Researcher: The target is a DUF1579 domain-containing protein from Sphingomonas, possibly just one domain of it.

Target sequence: MNDAASDNLTGSWSGIFNYPDGSPSTAFDATLQDAGGIIVGETIEPGDDLPNVSTTFHAWLEGRHDGDNVHFVKCYDDASRADYTVAYSGSVKGDGTEIAGIWDIPGIWSGTFIMFRQVGHAASIESEIAETVR

Starting minibinder, 65 residues: MTKEELQQAWHIADKYSSNKSVTVEDAYEKLKKEKPEIYEKLKGYKFESAFEMHSELMEMIKEAQ

Backbone model:
Amino acid sequence: MNDAASDNLTGSWSGIFNYPDGSPSTAFDATLQDAGGIIVGETIEPGDDLPNVSTTFHAWLEGRHDGDNVHFVKCYDDASRADYTVAYSGSVKGDGTEIAGIWDIPGIWSGTFIMFRQVGHAASIESEIAETVR
Amino acid sequence: MTKEELQQAWHIADKYSSNKSVTVEDAYEKLKKEKPEIYEKLKGYKFESAFEMHSELMEMIKEAQ
């Protein structure tokens, strides 16, 4: 009996989050490590939508999941964004390939997010390793 | 100013806060272009830096109804 282990969220994820003011969505990549439901990770996202100011933002994730319910906090490591955190609350769907829900910056505003991973990518790596070890 | 207007101004400031070469004047120029109604309400407010603009707007949002 091991339902939490079957929903292990370790891996590379891609997603978007949406803004309540109608601004274009922001894409992001995330890397998660899930040890018994304790999540740590990091994200990379584009900084600006201006042609002459192009940066990326890096952030750390910490949180957990209890079955399909996922909660994590994102903290940017840029000094310009150090005075807020983003709380994520979501659900695991798609047999472990999707997480979707709400992001919230307490006292400021909130929106939605969704993130996905490709299961076949991990399987391809494992298959390649197995052939080599033969 | 409404909470929603402050949030939109903050979002513009937040987009620029990662680049220390971006001035408060650059943020105001973008605000004036994208959200002229909000710019008109904020134009008399003198922020000393893009960081101050960002943090001051956050406090204004928390205080707003």
């Amino acid at each position: 009996m091991n339902d939490a282990a079957s929903d292990n969220l370790t891996g590379s994820w891609s997603g978007i989050f949406n803004y309540p003011d109608g601004s274009p969505s922001t894409a992001f990549d995330a890397t998660l490590q899930d040890a018994g439901g304790i999540i740590v990770g990091e994200t990379i996202e584009p900084g600006d939508d201006l042609p002459n100011v192009s940066t990326t933002f890096h952030a750390w994730l910490e949180g957990r999941h209890d079955g399909d319910n996922v909660h994590f906090v994102k903290c940017y490591d840029d000094a310009s964004r150090a005075d807020y955190t983003v709380a994520y609350s979501g659900s695991v769907k798609g047999d472990g390939t999707e997480i979707a829900g709400i992001w919230d910056i307490p006292g400021i505003w909130s929106g939605t997010f969704i993130m996905f991973r490709q299961v076949g990518h991990a399987a391809s790596i494992e298959s390649e390793i197995a052939e080599t070890v033969r | 100013m409404t909470k929603e207007e402050l949030q939109q101004a903050w979002h513009i400031a937040d987009k620029y806060s990662s680049n220390k070469s971006v001035t408060v004047e650059d943020a105001y120029e973008k605000l004036k272009k994208e959200k002229p109604e909000i710019y008109e309400k904020l134009k008399g407010y003198k922020f000393e830096s893009a960081f101050e603009m960002h943090s001051e707007l956050m406090e204004m949002i928390k205080e707003a109804q």

How does this design sit?

Modeller: Every structure and outcome here is computed, not measured in a lab. The binder uses helices 1 and 4. On helix 1, Q7 hydrogen-bonds to the backbone of target I108, W10 lies against target Y84, I105, I108 and W109, and H11 meets target Y19 and W109. Binder D14 forms a salt bridge with target R81 and a hydrogen bond with Y84, while binder S18 rests on target F57. From helix 4, M58, I61 and K62 gather around target I108. This design is our first reference.

Researcher: What does Q8→S/Y16→L/F51→D do to the binder?

Modeller: It gives a predicted gain and becomes the reference. Binder Q8 only rested against target D21, whereas serine hydrogen-bonds to it. L16 settles against target D48 and L50, which tyrosine hardly reached, and D51 gives up phenylalanine's contact with target S80. Binder K15 also gains hydrogen bonds to target T26 and the D48 backbone. Helix 1 seems better seated, though no single mutation can take the credit.

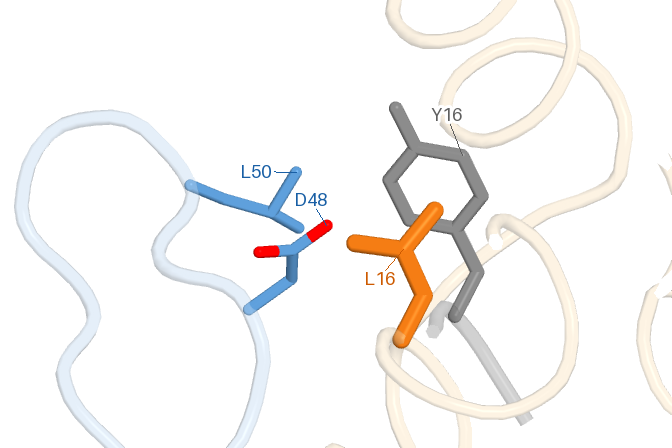
Y16→L beside target D48 and L50, with the old side chain gray, the new one orange and target residues blue. Throughout, dashed lines are the polar contacts of just the one model drawn; the description keeps to bonds found in a majority of the models.

Researcher: And D14→L/K15→R, on helix 1?

Modeller: A large predicted loss. Leucine still touches target R81 and Y84, but cannot form aspartate's salt bridge or hydrogen bond. Arginine pairs with target D48, yet loses lysine's bonds to target T26 and the D48 backbone. The new charge pair apparently cannot replace that polar network.

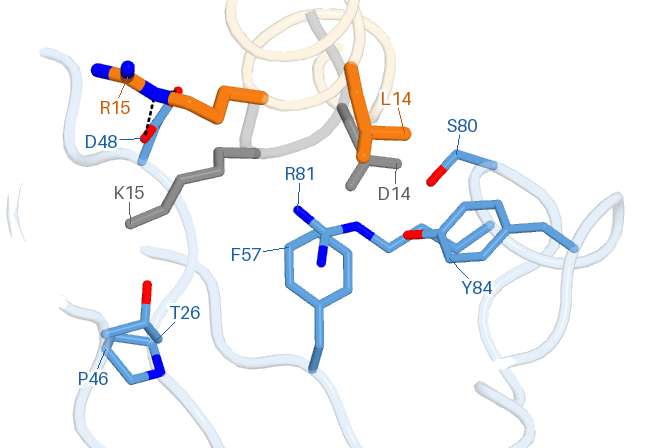
D14→L/K15→R with target T26, D48, R81 and Y84.

Researcher: What about W10→L/S18→H?

Modeller: The predicted loss is large. Tryptophan's broad ring spans target Y84, I105, I108 and W109, while leucine only grazes Y84 and I108. Histidine reaches target Y76 and R81 but drops serine's hydrogen bond to target T55. Poorer coverage of the hydrophobic patch is a plausible cause, though either mutation may contribute.

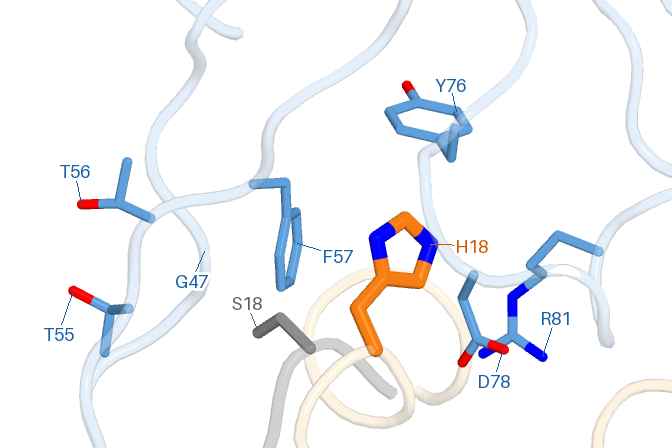
S18→H near target T55, F57, Y76 and R81.

Researcher: How does D14→Y/N19→L fare?

Modeller: It brings a large predicted loss. Tyrosine keeps a hydrogen bond to target Y84 and touches Y76, but has no charge to pair with R81. Binder L19, just past helix 1, meets target V53 and T55 as asparagine did. Binder S17 also loses its bonds to target S80, so the disturbance seems to extend beyond the salt bridge.

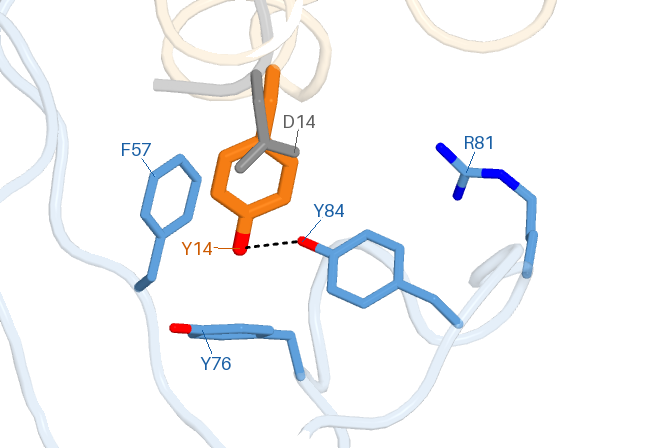
D14→Y among target F57, Y76, R81 and Y84.

Researcher: What happens with K20→P/Q65→N?

Modeller: This mutant is a predicted gain and takes over as the reference. Neither position holds a steady target contact before or after, and binder N19 stops touching target T55, so contacts don't explain it. Proline might stiffen the loop after helix 1, but that is conjecture.

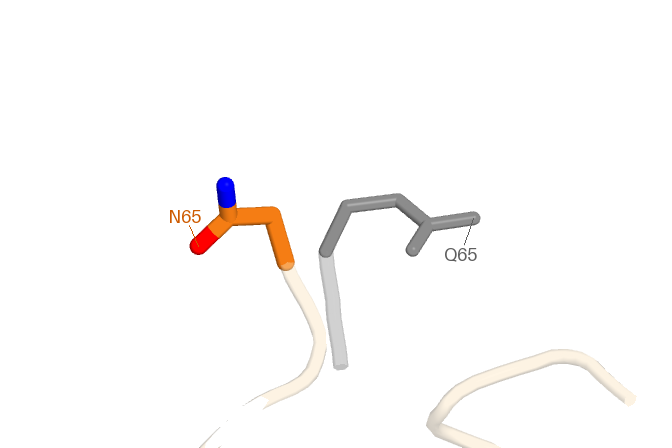
Q65→N, with no target residue close enough to draw.

Researcher: And S17→F/S18→K/I61→L?

Modeller: That is a large predicted loss. The binder's serines hydrogen-bonded to target S80, T55 and the D48 backbone. Their replacements bond to target R81 and Y84 instead, and binder D14 loses its salt bridge, although binder D51 picks one up with R81. L61 keeps isoleucine's contact with target I108. The longer side chains may crowd the end of helix 1.

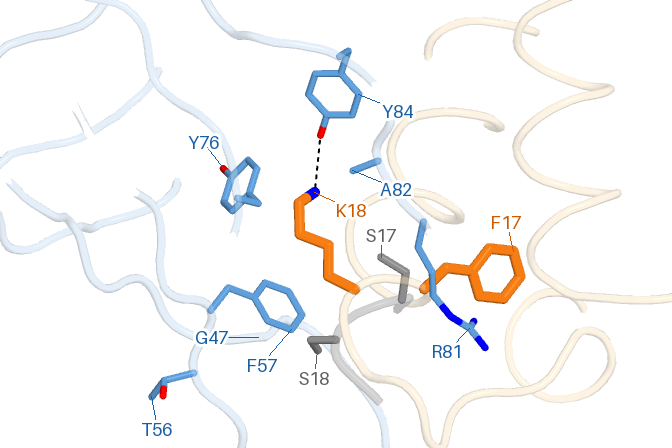
S17→F/S18→K near target F57, Y76, R81 and Y84.

Researcher: What comes of D14→F/K15→L/K62→H?

Modeller: Another large predicted loss. F14 lies against target R81 and Y84, with a backbone hydrogen bond to R81 but no salt bridge. L15 lacks lysine's bonds to target T26 and D48, and H62 touches target G107 where lysine touched I108. Nonpolar side chains seem ill suited to this charged stretch.

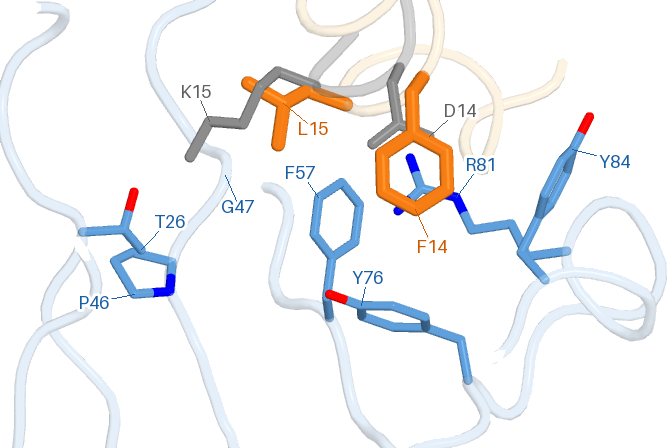
D14→F/K15→L with target T26, F57, R81 and Y84.

Researcher: On helix 4, what does M58→N/I61→L do?

Modeller: It produces a large predicted loss. Methionine covered target Y84 and I108, but the shorter, polar asparagine scarcely reaches I108. L61 still meets I108, while binder W10 loses target W109. I infer a loosened hydrophobic cluster, though the leucine cannot be cleared of a role.

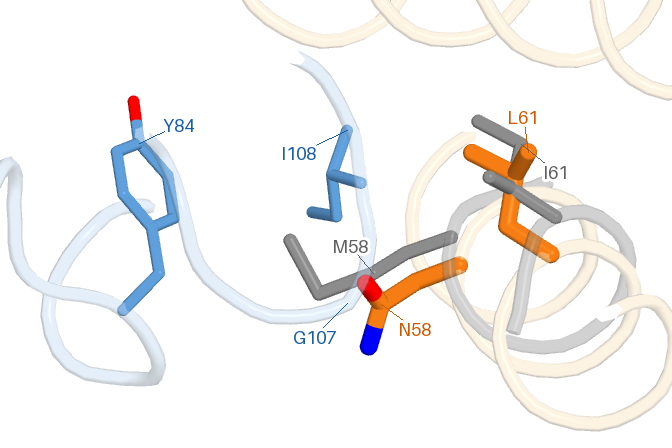
M58→N/I61→L beside target Y84, G107 and I108.

Researcher: How about D14→V/S18→K?

Modeller: A large loss is predicted. Valine touches target Y84 but offers neither of aspartate's polar links. Lysine hydrogen-bonds to Y84 in place of serine's bonds to target T55 and D48. Neighbouring binder K15 loses its hydrogen bonds too, which suggests these contacts depend on one another.

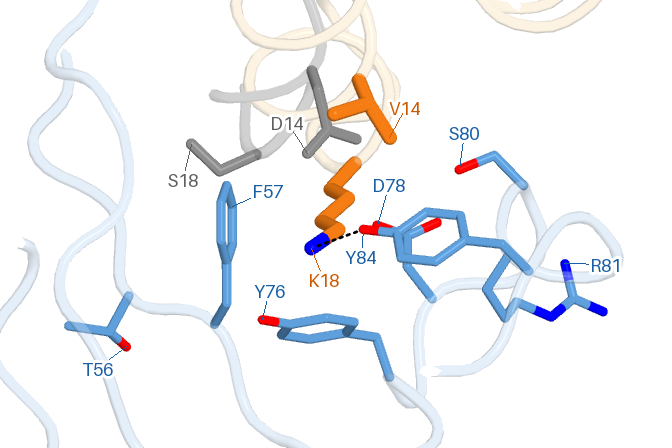
D14→V/S18→K near target F57, Y76, R81 and Y84.

Researcher: And S17→D/H54→S?

Modeller: The result is a large predicted loss. Aspartate keeps a hydrogen bond to target S80, though serine's backbone bond there goes. Binder H54 only brushed target S80 and Y84, and its replacement makes no steady contact. Those local changes look modest, but binder K15 and S18 lose bonds to target T26, D48 and T55, hinting at a shifted helix.

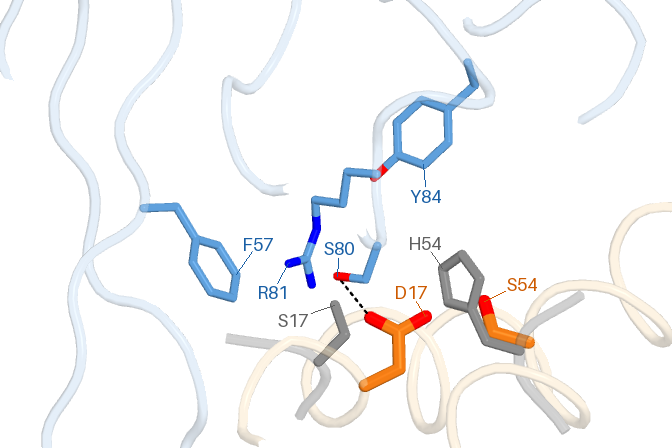
S17→D/H54→S with target F57, S80, R81 and Y84.

Researcher: What does S8→M/H11→L/M58→E/I61→F give?

Modeller: A large predicted loss, and the binder can no longer be placed reliably, so its new contacts are unknown. In the reference, S8 bonds to target D21, H11 meets target Y19 and W109, and M58 and I61 cover target I108. A charged glutamate beside that hydrophobic residue could be costly, but any of the mutations may matter.

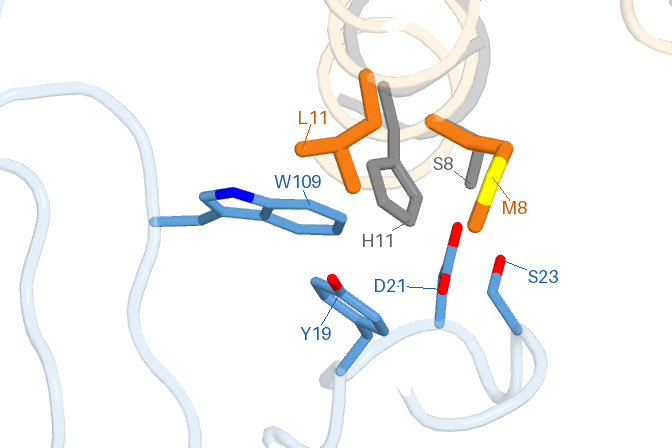
S8→M/H11→L, laid onto the reference pose, near target Y19, D21, S23 and W109.

Researcher: What about E5→D/Y28→F/E34→D/E56→K?

Modeller: Here the prediction is a gain, making this mutant the reference. None of these binder positions, spread over helices 1, 2 and 4, steadily touches the target in either version. Contacts offer no explanation, though an effect on the binder's own fold or overall charge is possible.

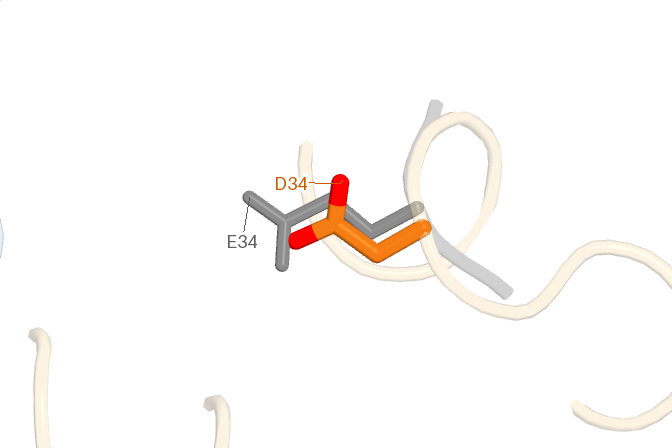
E34→D, with no target residue within drawing range.

Researcher: And K15→E/S17→D/S18→A/D26→E?

Modeller: That comes out as a predicted loss. E15 keeps the backbone bond to target D48, but loses target T26 and brings a negative charge close to D48, probably causing repulsion. D17 still bonds to target S80, through the backbone. A18 touches target T55 and F57 without serine's hydrogen bond, and on binder helix 2, E26 loses aspartate's contact with target L50.

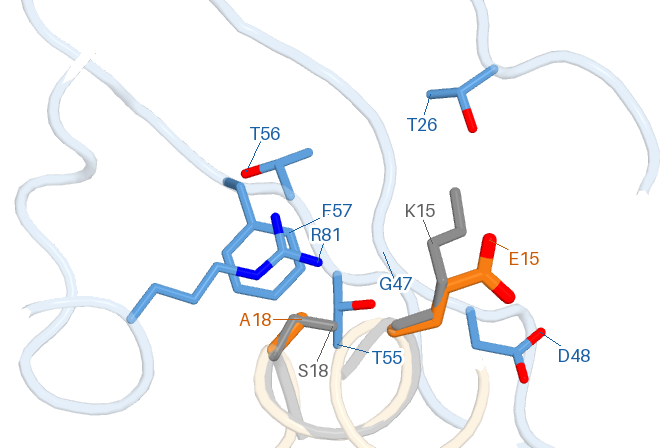
K15→E/S18→A near target T26, D48, T55 and F57.

Researcher: How does Q7→M/S8→A/H11→F/I61→K turn out?

Modeller: As a large predicted loss, with no trustworthy binding arrangement to inspect. Methionine and alanine lack the polar groups that suit Q7 and S8 to the target's I108 backbone and D21. Phenylalanine replaces histidine beside target Y19 and W109, and lysine puts a charge where isoleucine met I108. Their separate effects are unresolved.

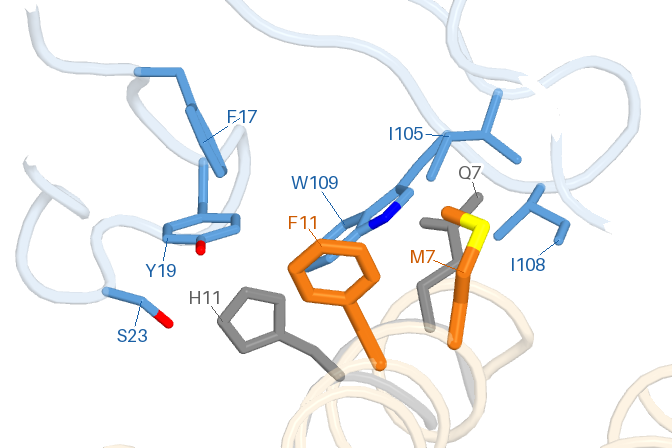
Q7→M/H11→F near target Y19, I105, I108 and W109.

Researcher: What is the effect of S21→K/I38→V?

Modeller: A large predicted loss. Neither the binder's loop position 21 nor its helix 3 position 38 makes steady target contact, before or after. Yet binder K15, L16 and S18 lose interactions with target D48 and T55. The effect looks indirect, and its cause is unclear.

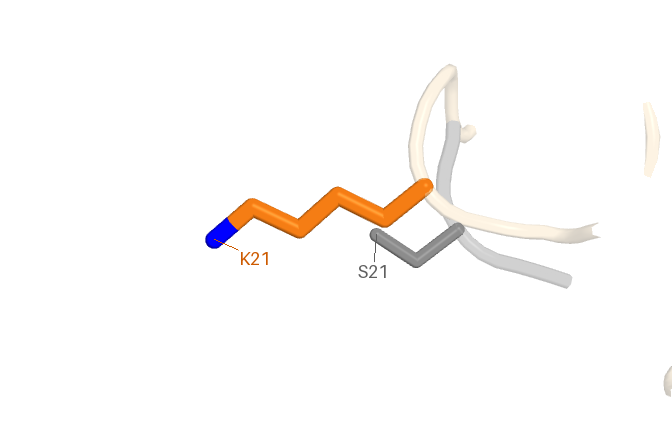
S21→K, with no target residue near enough to show.

Researcher: And D14→E/K15→I/L16→Q/N65→Y?

Modeller: This too is a large predicted loss. Glutamate preserves the links to target R81 and Y84, but I15 loses lysine's hydrogen bonds and Q16 loses leucine's contact with target D48. Y65 lacks the bond that asparagine makes to the target G107 backbone in the current reference. Keeping the salt bridge is evidently not enough by itself.

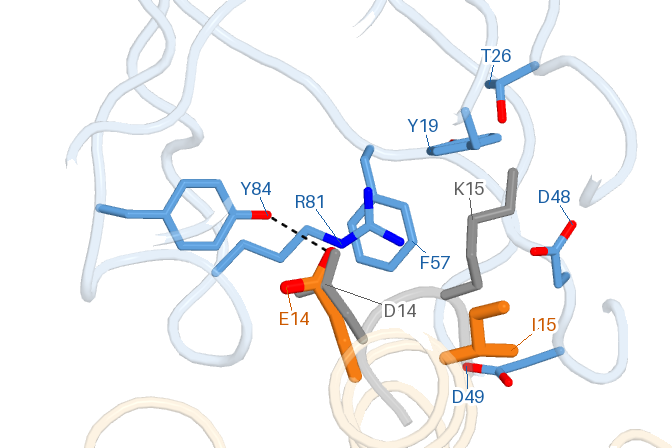
D14→E/K15→I with target T26, D48, R81 and Y84.

Researcher: What does S17→M/K35→Y do?

Modeller: It leads to a predicted loss. Methionine merely touches target S80, where serine hydrogen-bonded. Binder K35, in a loop, had a salt bridge and a hydrogen bond with target D21, and tyrosine trades these for a bond to target S23. Binder K15 also loses its backbone bond to target D48. Weaker polar anchoring is a likely reason.

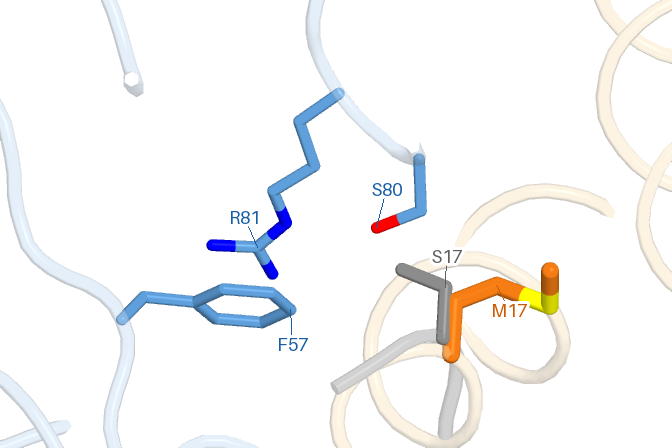
S17→M beside target F57, S80 and R81.

Researcher: Which design is best overall, and what does this target want?

Modeller: The best carries Q8→S/Y16→L/F51→D, K20→P/Q65→N and E5→D/Y28→F/E34→D/E56→K. Together they give a large predicted gain over the start, with a confidently modelled interface.

Final sequence: MTKEDLQSAWHIADKLSSNPSVTVEDAFEKLKKDKPEIYEKLKGYKFESADEMHSKLMEMIKEAN

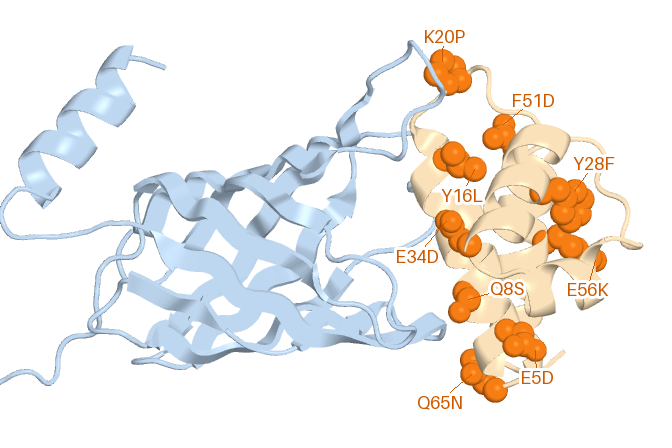
The final complex, with the target pale blue, the binder pale orange and side chains that differ from the start as orange spheres.

Modeller: The predictions favor hydrophobic cover for target Y84, I105, I108 and W109, supplied by a broad aromatic at binder position 10 and by M58 and I61. Binder Q7 and H11 border that patch, while S8 and K35 give target D21 polar and positive partners.

Further along helix 1, they favor aspartate at 14 for target R81 and Y84, lysine at 15 for target T26 and D48, and leucine at 16 against D48. Small hydroxyl side chains at binder positions 17 and 18 suit target S80 and T55, and binder N19 adds bonds to target T55 and the D48 backbone.

They argue against nonpolar replacements at binder positions 14 and 15, negative charge at 15, bulk at 17 and 18, and shrinking or charging the hydrophobic cluster. Every mutant combines mutations, so these preferences are inferences. Positions away from the target also deserve care, since changes there bring both predicted gains and a large predicted loss.